# Nanobody edits against ribosome-binding factor A

An arginine on a helix of Opitutaceae ribosome-binding factor A sits among hydrophobic and charged neighbours, where a nanobody surrounds it. All structures and outcomes here are computed, so the effects on binding may be mistaken.

Target: MSNRTIRIAELVQRELGTYLHTKYKQEAVAITVAGVEVAPDLKTGKVFFSIFGDDETVAERFRWLLRKRGELRRELAKHIKIKHSPDWVFQMDEAINRGNRVLDLLDDIDRADRDREKETNE

Starting nanobody, numbered sequentially: EVQLVESGGGLVQPGGSLRLSCAASGYPIRHYLMGWYRQAPGKGREFVAAILGSRNPFYADSVKGRFTISRDNSKNTVYLQMNSLRAEDTAVYYCAAESTSGGGQEYWGQGTQVTVSS

Co-folded model of the target and the binder:
């Protein structure tokens, strides 16, 4: 991981967190930007969210984030001076839940294999 | 464009079971937050269950321990196994999909009626 991708990830985390809590104070009160990863080619990235609440709240707030994804990507593009803005995939931060980490990893591997297989057929 | 079709609803006695299916077409469900919602007469649509990329599903407190959401990516289908059904579970059940990437598209099925009555 290059110093450039690390610096971009830190900037995205800070700017996205600030924007959410400034513009969407009440709507984002339970939401934290827990981490950001940027691909080396700067074309894609991942934003990991931590959301406080019961299952219903977490699911509903994550759906809210998904509906805001386009706006958030456009806002980040204003602050991050990259010629081509990364496509940001929103994910939940589940790294702290050790009890389910092995199962999450196995599911991610299976999903990646199926994605590659279907991408080839399409 | 994703299309969602629910099935498996019907009339069931209290304590009984039903399995709902949501068949998706147009795009693989693994790229979506998949969920079940329900709407009883005169009430708003309420969250039931959701599954996202991992095997750690989300459940409303009112259905935990009784309902199980699952998916079969090879059939592009999401399921809701409903056990120990109660009269208050009577509702139209809707399947929903929300993209985790791209432009934030959401899709809904037409709904399937579940009636729990003696």
């Amino acid at each position: 991981m290059s110093n450039r991708t690390i610096r971009i990830a830190e900037l995205v985390q800070r700017e996205l967190g600030t924007y959410l809590h400034t513009k969407y104070k009440q709507e984002a009160v339970a939401i934290t930007v827990a981490g950001v990863e940027v691909a080396p080619d700067l074309k894609t990235g991942k934003v990991f969210f931590s959301i406080f609440g019961d299952d219903e709240t977490v699911a509903e707030r994550f759906r809210w984030l998904l509906r805001k994804r386009g706006e958030l990507r456009r806002e980040l593009a204003k602050h991050i001076k990259i010629k081509h803005s990364p496509d940001w995939v929103f994910q939940m931060d589940e790294a702290i839940n050790r009890g389910n980490r092995v199962l999450d990893l196995l599911d991610d591997i299976d999903r990646a294999d199926r994605d590659r297989e279907k991408e080839t057929n399409e | 464009e994703v299309q969602l079709v629910e099935s498996g609803g019907g009339l069931v006695q209290p304590g009984g079971s039903l399995r709902l299916s949501c068949a998706a077409s147009g795009y693989p469900i693994r790229h979506y937050l998949m969920g079940w919602y329900r709407q009883a007469p005169g009430k708003g649509r309420e969250f039931v269950a959701a599954i996202l990329g991992s095997r750690n599903p989300f459940y409303a407190d009112s259905v935990k321990g009784r309902f199980t959401i699952s998916r079969d990516n090879s059939k592009n289908t999401v399921y809701l196994q409903m056990n120990s059904l109660r009269a208050e579970d009577t509702a139209v059940y809707y399947c929903a999909a929300e993209s985790t990437s791209g432009g934030g598209q959401e899709y809904w099925g037409q709904g399937t009626q579940v009636t729990v009555s003696s």

The arginine, target R63, meets binder L33, Y37, E98 and E106. Binder CDR2 covers target D55, V58, A59, F62 and M92, while CDR3 reaches L66, R69 and the strand at F90. Each variant is compared with the baseline, the best design so far.

## L33->H, L52->Y, G103->N

If L33->H, L52->Y and G103->N are applied, predicted binding falls sharply. Binder L33 in CDR1 rests on target R63 and L66, L52 on F62 and M92, and G103 grazes R69. The variant has no reliable pose. Polar groups may suit these packing sites poorly, but no edit is isolated.

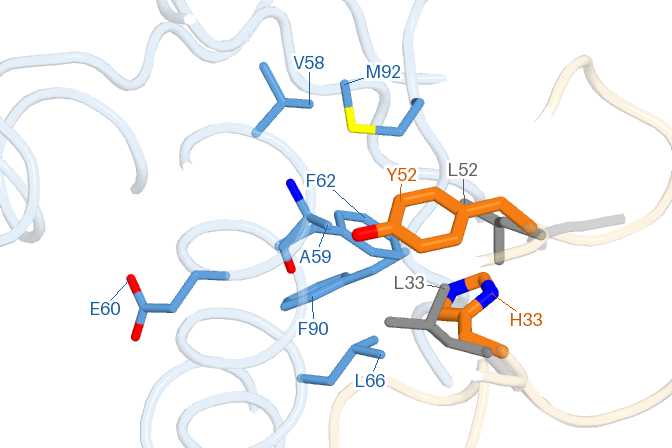
L52->Y and L33->H overlaid on the earlier pose near target F62, L66 and M92, with old side chains gray, new ones orange and target residues blue. Throughout, dashed lines are the polar contacts of just the one model drawn; the description keeps to bonds found in a majority of the models.

## H31->R, F58->W, G102->D

With H31->R, F58->W and G102->D, predicted engagement of the target wanes. Binder H31 has no stable contact, F58 lies against target D55, V58 and A59, and G102's backbone hydrogen-bonds to R69. Tryptophan might crowd the helix, though the variant's placement is too uncertain to tell.

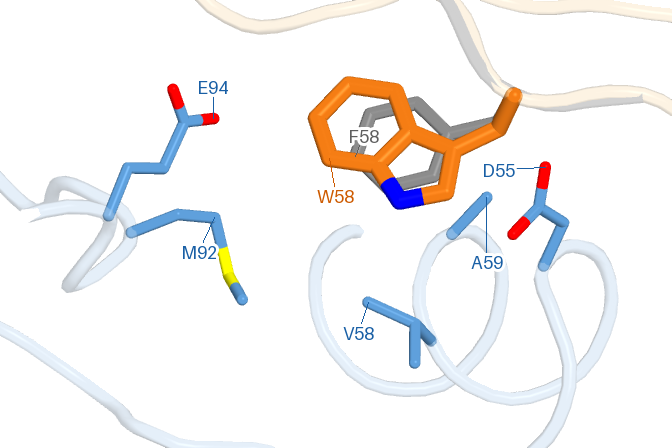
F58->W overlaid on the earlier pose beside target D55, V58 and A59.

## R30->M, G104->A, E106->K

The expected effect of R30->M, G104->A and E106->K on affinity is strongly detrimental. Binder R30 and G104 make little contact, but E106 forms a salt bridge with target R63. No dependable pose emerges. Lysine facing arginine is a plausible, unproven cause.

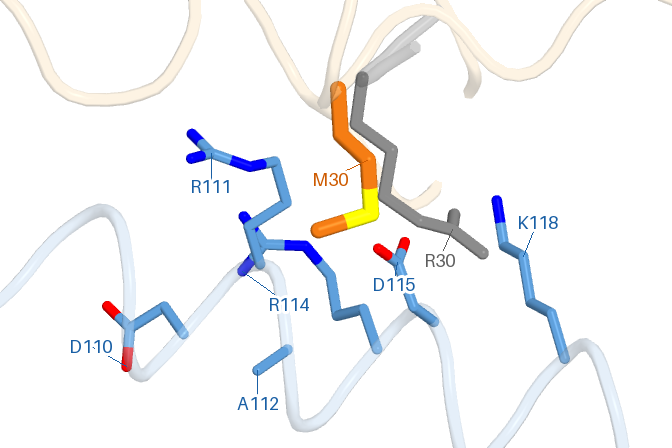
R30->M overlaid on the earlier pose near target R111, R114 and D115.

## L52->F, S54->D, S99->Y

Together, L52->F, S54->D and S99->Y seem to hurt predicted binding badly. Binder S54 has no lasting contact and S99 only brushes target L66, whereas L52 fits against F62 and M92. An aromatic ring there may be too large, but the complex cannot be modelled convincingly.

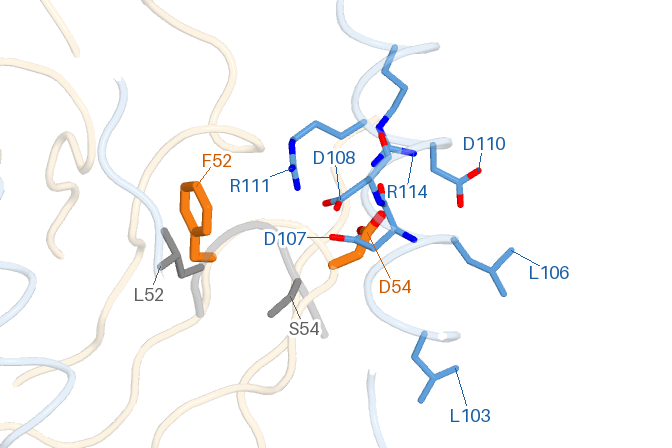
L52->F and S54->D overlaid on the earlier pose, with target L103, D107 and R111.

## N56->H

For N56->H, the model gives essentially unaltered binding. Either side chain at this CDR2 position only skims target E94. Binder E98 gains a salt bridge to target R67 and S101 a backbone hydrogen bond to R69, without evident benefit. The starting design remains the baseline.

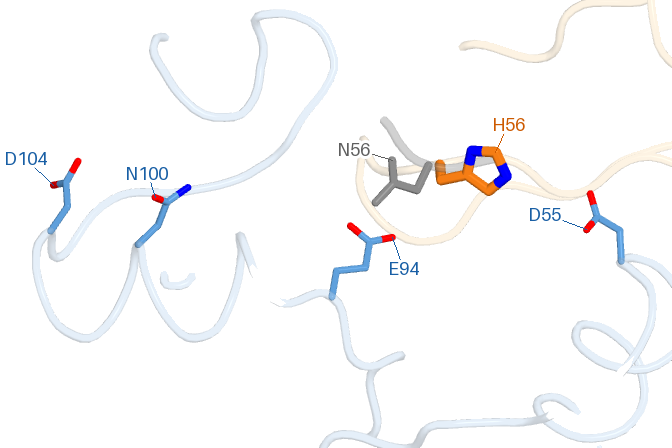
N56->H near target D55 and E94.

## H31->D, L33->F, S54->A

If H31->D, L33->F and S54->A are applied, binding is predicted to rise. Binder F33 packs against target A59 and R63, where leucine met R63 and L66. A flat ring can lie along arginine, and positions 31 and 54 still lack stable contacts, so F33 is a plausible contributor, though untested alone. Binder K64 stops packing against target D55. All three edits enter the baseline.

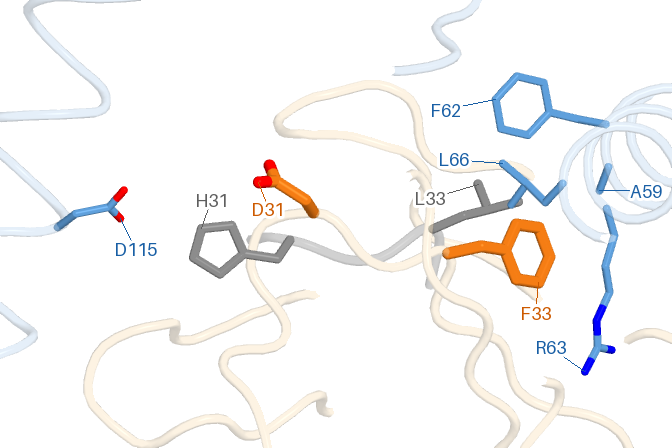
L33->F and H31->D, with target A59, F62, R63 and L66.

## A50->L

With A50->L, modelled engagement drops steeply. Binder A50 in CDR2 has no regular target contact, yet leucine leaves the complex without a credible pose. Lost contacts cannot explain this; there may simply be no room for a larger side chain.

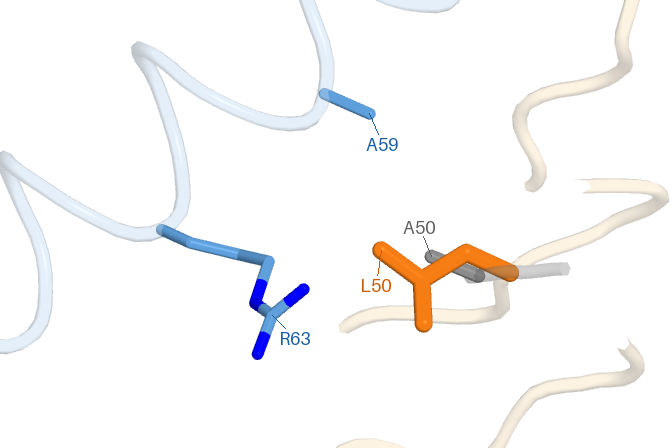
A50->L near target A59 and R63.

## F58->H, E98->G, G102->I

The predicted effect of F58->H, E98->G and G102->I on affinity is severely detrimental. The edits replace the binder's phenyl ring on target D55, V58 and A59, remove the side chain pairing with R63 and R67, and add bulk beside R69. With no trustworthy pose, their shares are unknown.

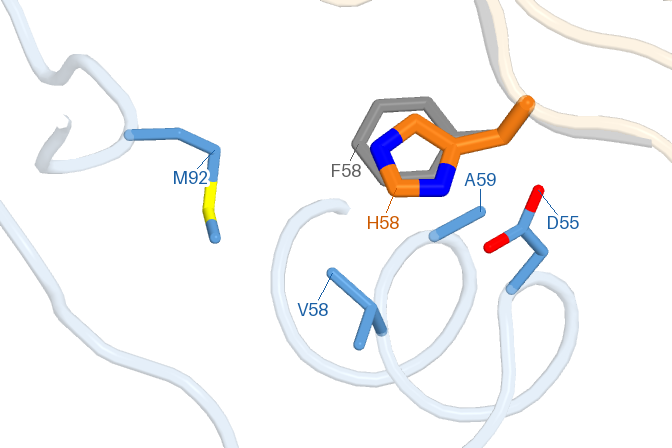
F58->H overlaid on the earlier pose beside target D55, V58 and A59.

## R30->Q, R55->K, E106->T

Combined, R30->Q, R55->K and E106->T seem not to matter for predicted binding. Binder T106 hydrogen-bonds to target R63 in place of glutamate's salt bridge and packing, suggesting that a neutral partner can serve. Position 30 stays clear, and K55 loses a faint touch on target N97. Binder T100 gains a backbone hydrogen bond to R69 while F58 leaves A59. The baseline stands.

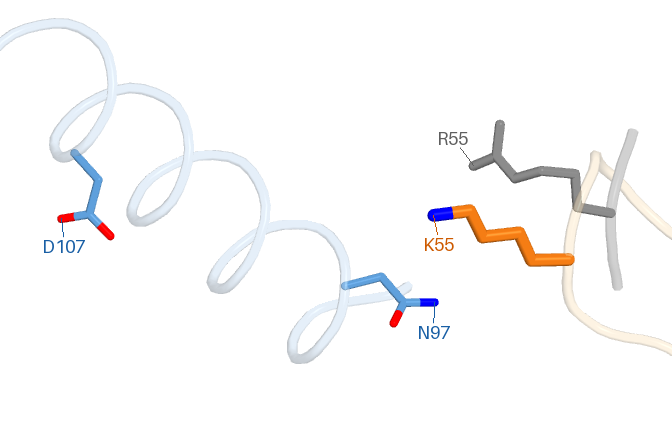
R55->K with target N97 and D107.

## G102->W

For G102->W, the model returns about the same binding. This CDR3 position trades its backbone hydrogen bond to target R69 for packing on R73, and binder F58 loses A59. The changes may offset one another, and the edit is not kept.

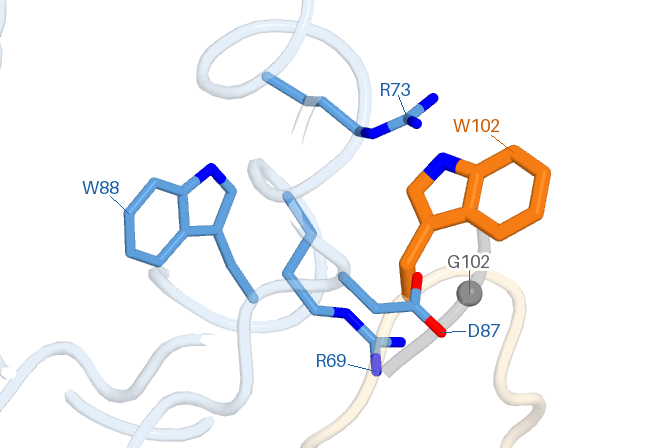
G102->W among target R69, R73, D87 and W88.

## L52->I

If L52->I is applied, computed binding goes up. Both side chains pack against target F62 and M92, and binder F58 loses A59, so the contacts alone do not explain the gain. Isoleucine branches nearer the backbone and may fit this hydrophobic patch more snugly. It joins the baseline.

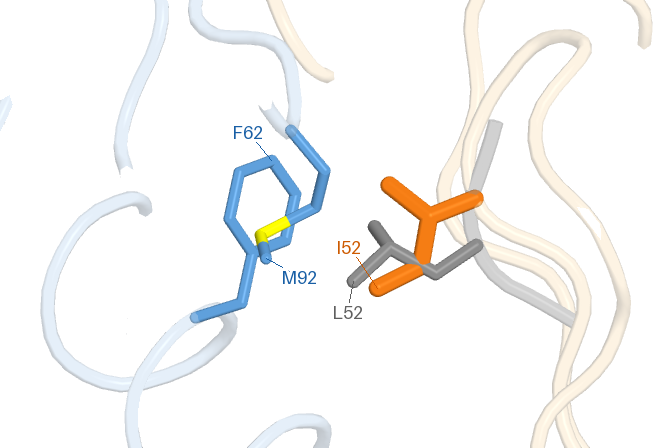
L52->I against target F62 and M92.

## E98->A, G103->L, G104->M

With E98->A, G103->L and G104->M, predicted engagement weakens drastically, leaving no reliable pose. Alanine cannot reproduce binder E98's salt bridge to target R63 and offers less surface to L66. The two glycines barely reach R69, but may supply flexibility that CDR3 needs. Either loss could matter.

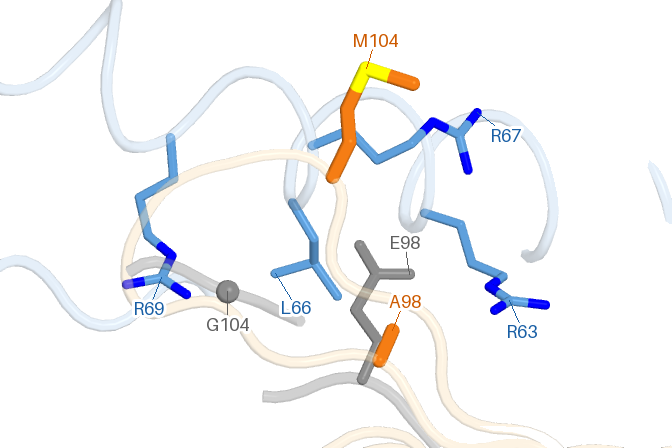
G104->M and E98->A overlaid on the earlier pose near target R63, L66, R67 and R69.

## E98->Q

From E98->Q, no real effect on affinity is expected. Binder Q98 gives up the salt bridge but hydrogen-bonds to both the side chain and backbone of target R63, packing on R63 and L66. Polar reach appears sufficient without charge. The baseline keeps E98.

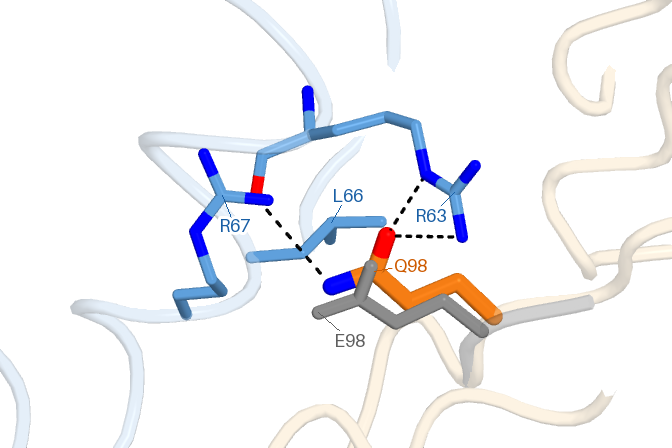
E98->Q beside target R63, L66 and R67.

## I52->Y, Y59->L, S101->L

As a set, I52->Y, Y59->L and S101->L seem to hurt predicted binding. Binder Y52 keeps target F62, swaps M92 for Q91 and hydrogen-bonds to the F90 backbone. L59 and L101 retain backbone hydrogen bonds to target D55 and R69, though L101 loses V89. Binder Y37 and F58 gain packing on R63 and A59. Leaving M92 may be costly, but the edits are not separated.

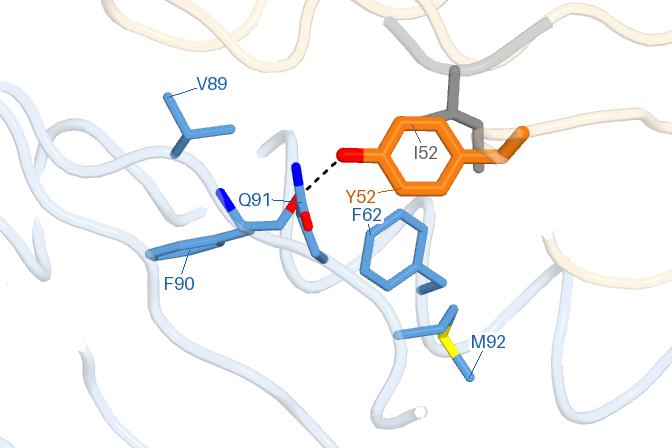
I52->Y near target F62, F90, Q91 and M92.

## R55->G, N56->R, E98->Q

For R55->G, N56->R and E98->Q, the model gives improved binding. Binder positions 55 and 56 previously just grazed target E94. Now R56 forms a salt bridge with target D55 and a backbone hydrogen bond to E94, G55 lightly touches E94, I96 and N97, and A54 packs on I96. Q98 again hydrogen-bonds to R63. Since E98->Q alone is neutral, the CDR2 pair probably drives the gain, perhaps with glycine letting the loop settle closer. All three are carried forward.

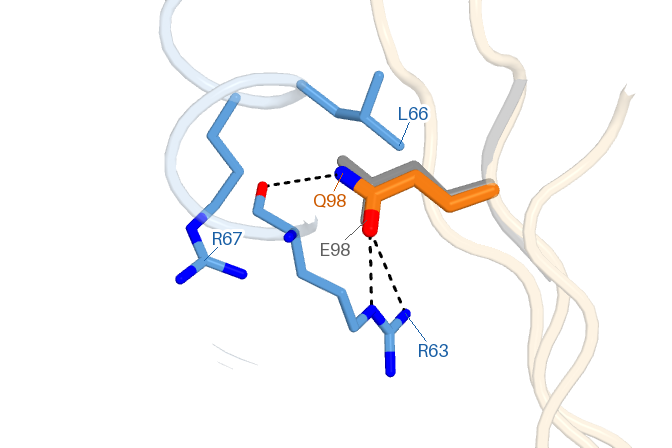
E98->Q near target R63, L66 and R67, with the old binder overlaid on the new pose.

## A97->Y

If A97->Y is applied, predicted binding stays flat. At the base of CDR3, both residues barely reach target R63, so the ring apparently adds little. The baseline keeps alanine.

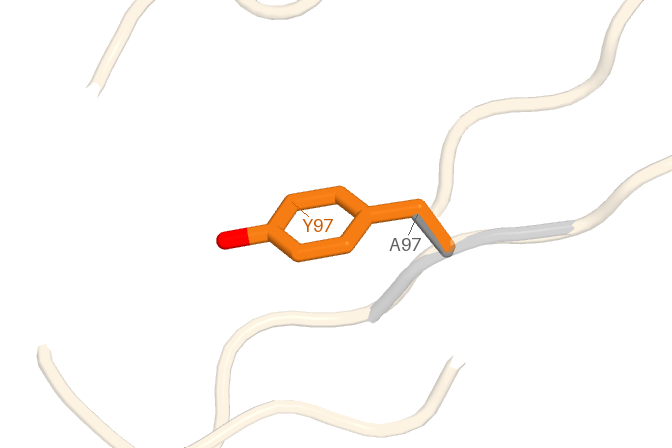
A97->Y with the old binder overlaid on the new pose and no target residue near enough to draw.

## G55->D, S99->L, G102->N

With G55->D, S99->L and G102->N, modelled engagement declines. Binder D55 loses glycine's light contacts, and R56 loses its backbone hydrogen bond to target E94, possibly because the two acids repel. L99, like serine, only brushes L66. N102 drops the hydrogen bond to R69, a loss tolerated with G102->W, so CDR2 is the likelier cause. The baseline is unchanged.

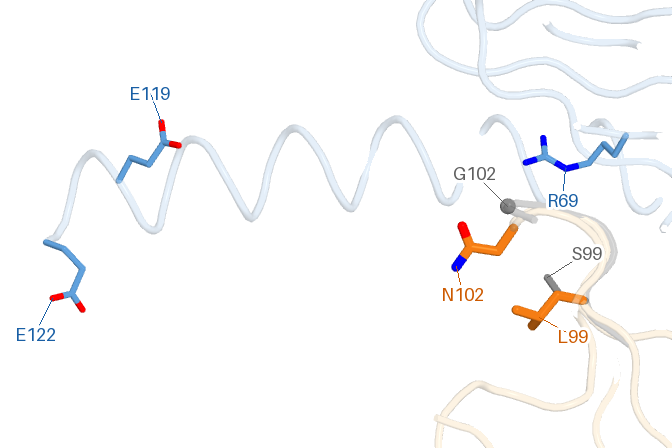
G102->N and S99->L, with target R69, E119 and E122.

## What the target wants

The best design combines H31->D, L33->F, L52->I, S54->A, R55->G, N56->R and E98->Q. It is predicted to bind far better than the start, with a confidently modelled interface.

Final nanobody: EVQLVESGGGLVQPGGSLRLSCAASGYPIRDYFMGWYRQAPGKGREFVAAIIGAGRPFYADSVKGRFTISRDNSKNTVYLQMNSLRAEDTAVYYCAAQSTSGGGQEYWGQGTQVTVSS

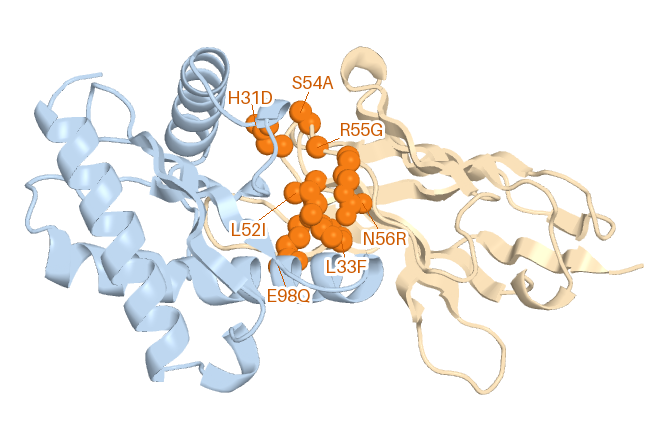
The final complex, with target pale blue, binder pale orange and side chains that differ from the start as orange spheres.

The predictions favor surrounding target R63 with a ring at binder 33 and polar partners at 37, 98 and 106; glutamine serves as well as glutamate at 98. Target F62 and M92 suit a branched aliphatic residue at binder 52, preferably isoleucine.

Near acidic target D55 and E94, the favored CDR2 has small residues at 54 and 55, followed by arginine. Binder F47 and F58 cover the helix, K64 pairs with target D55, R30 with D108, and T100 bonds backbone to backbone with F90.

The clearest thing to avoid is bulk at binder 50. Aromatics at 52, replacements for F58, very small residues at 98, lysine at 106, an acid at 55 and substitutions at G103 or G104 also look unfavorable, although each appears only alongside other edits.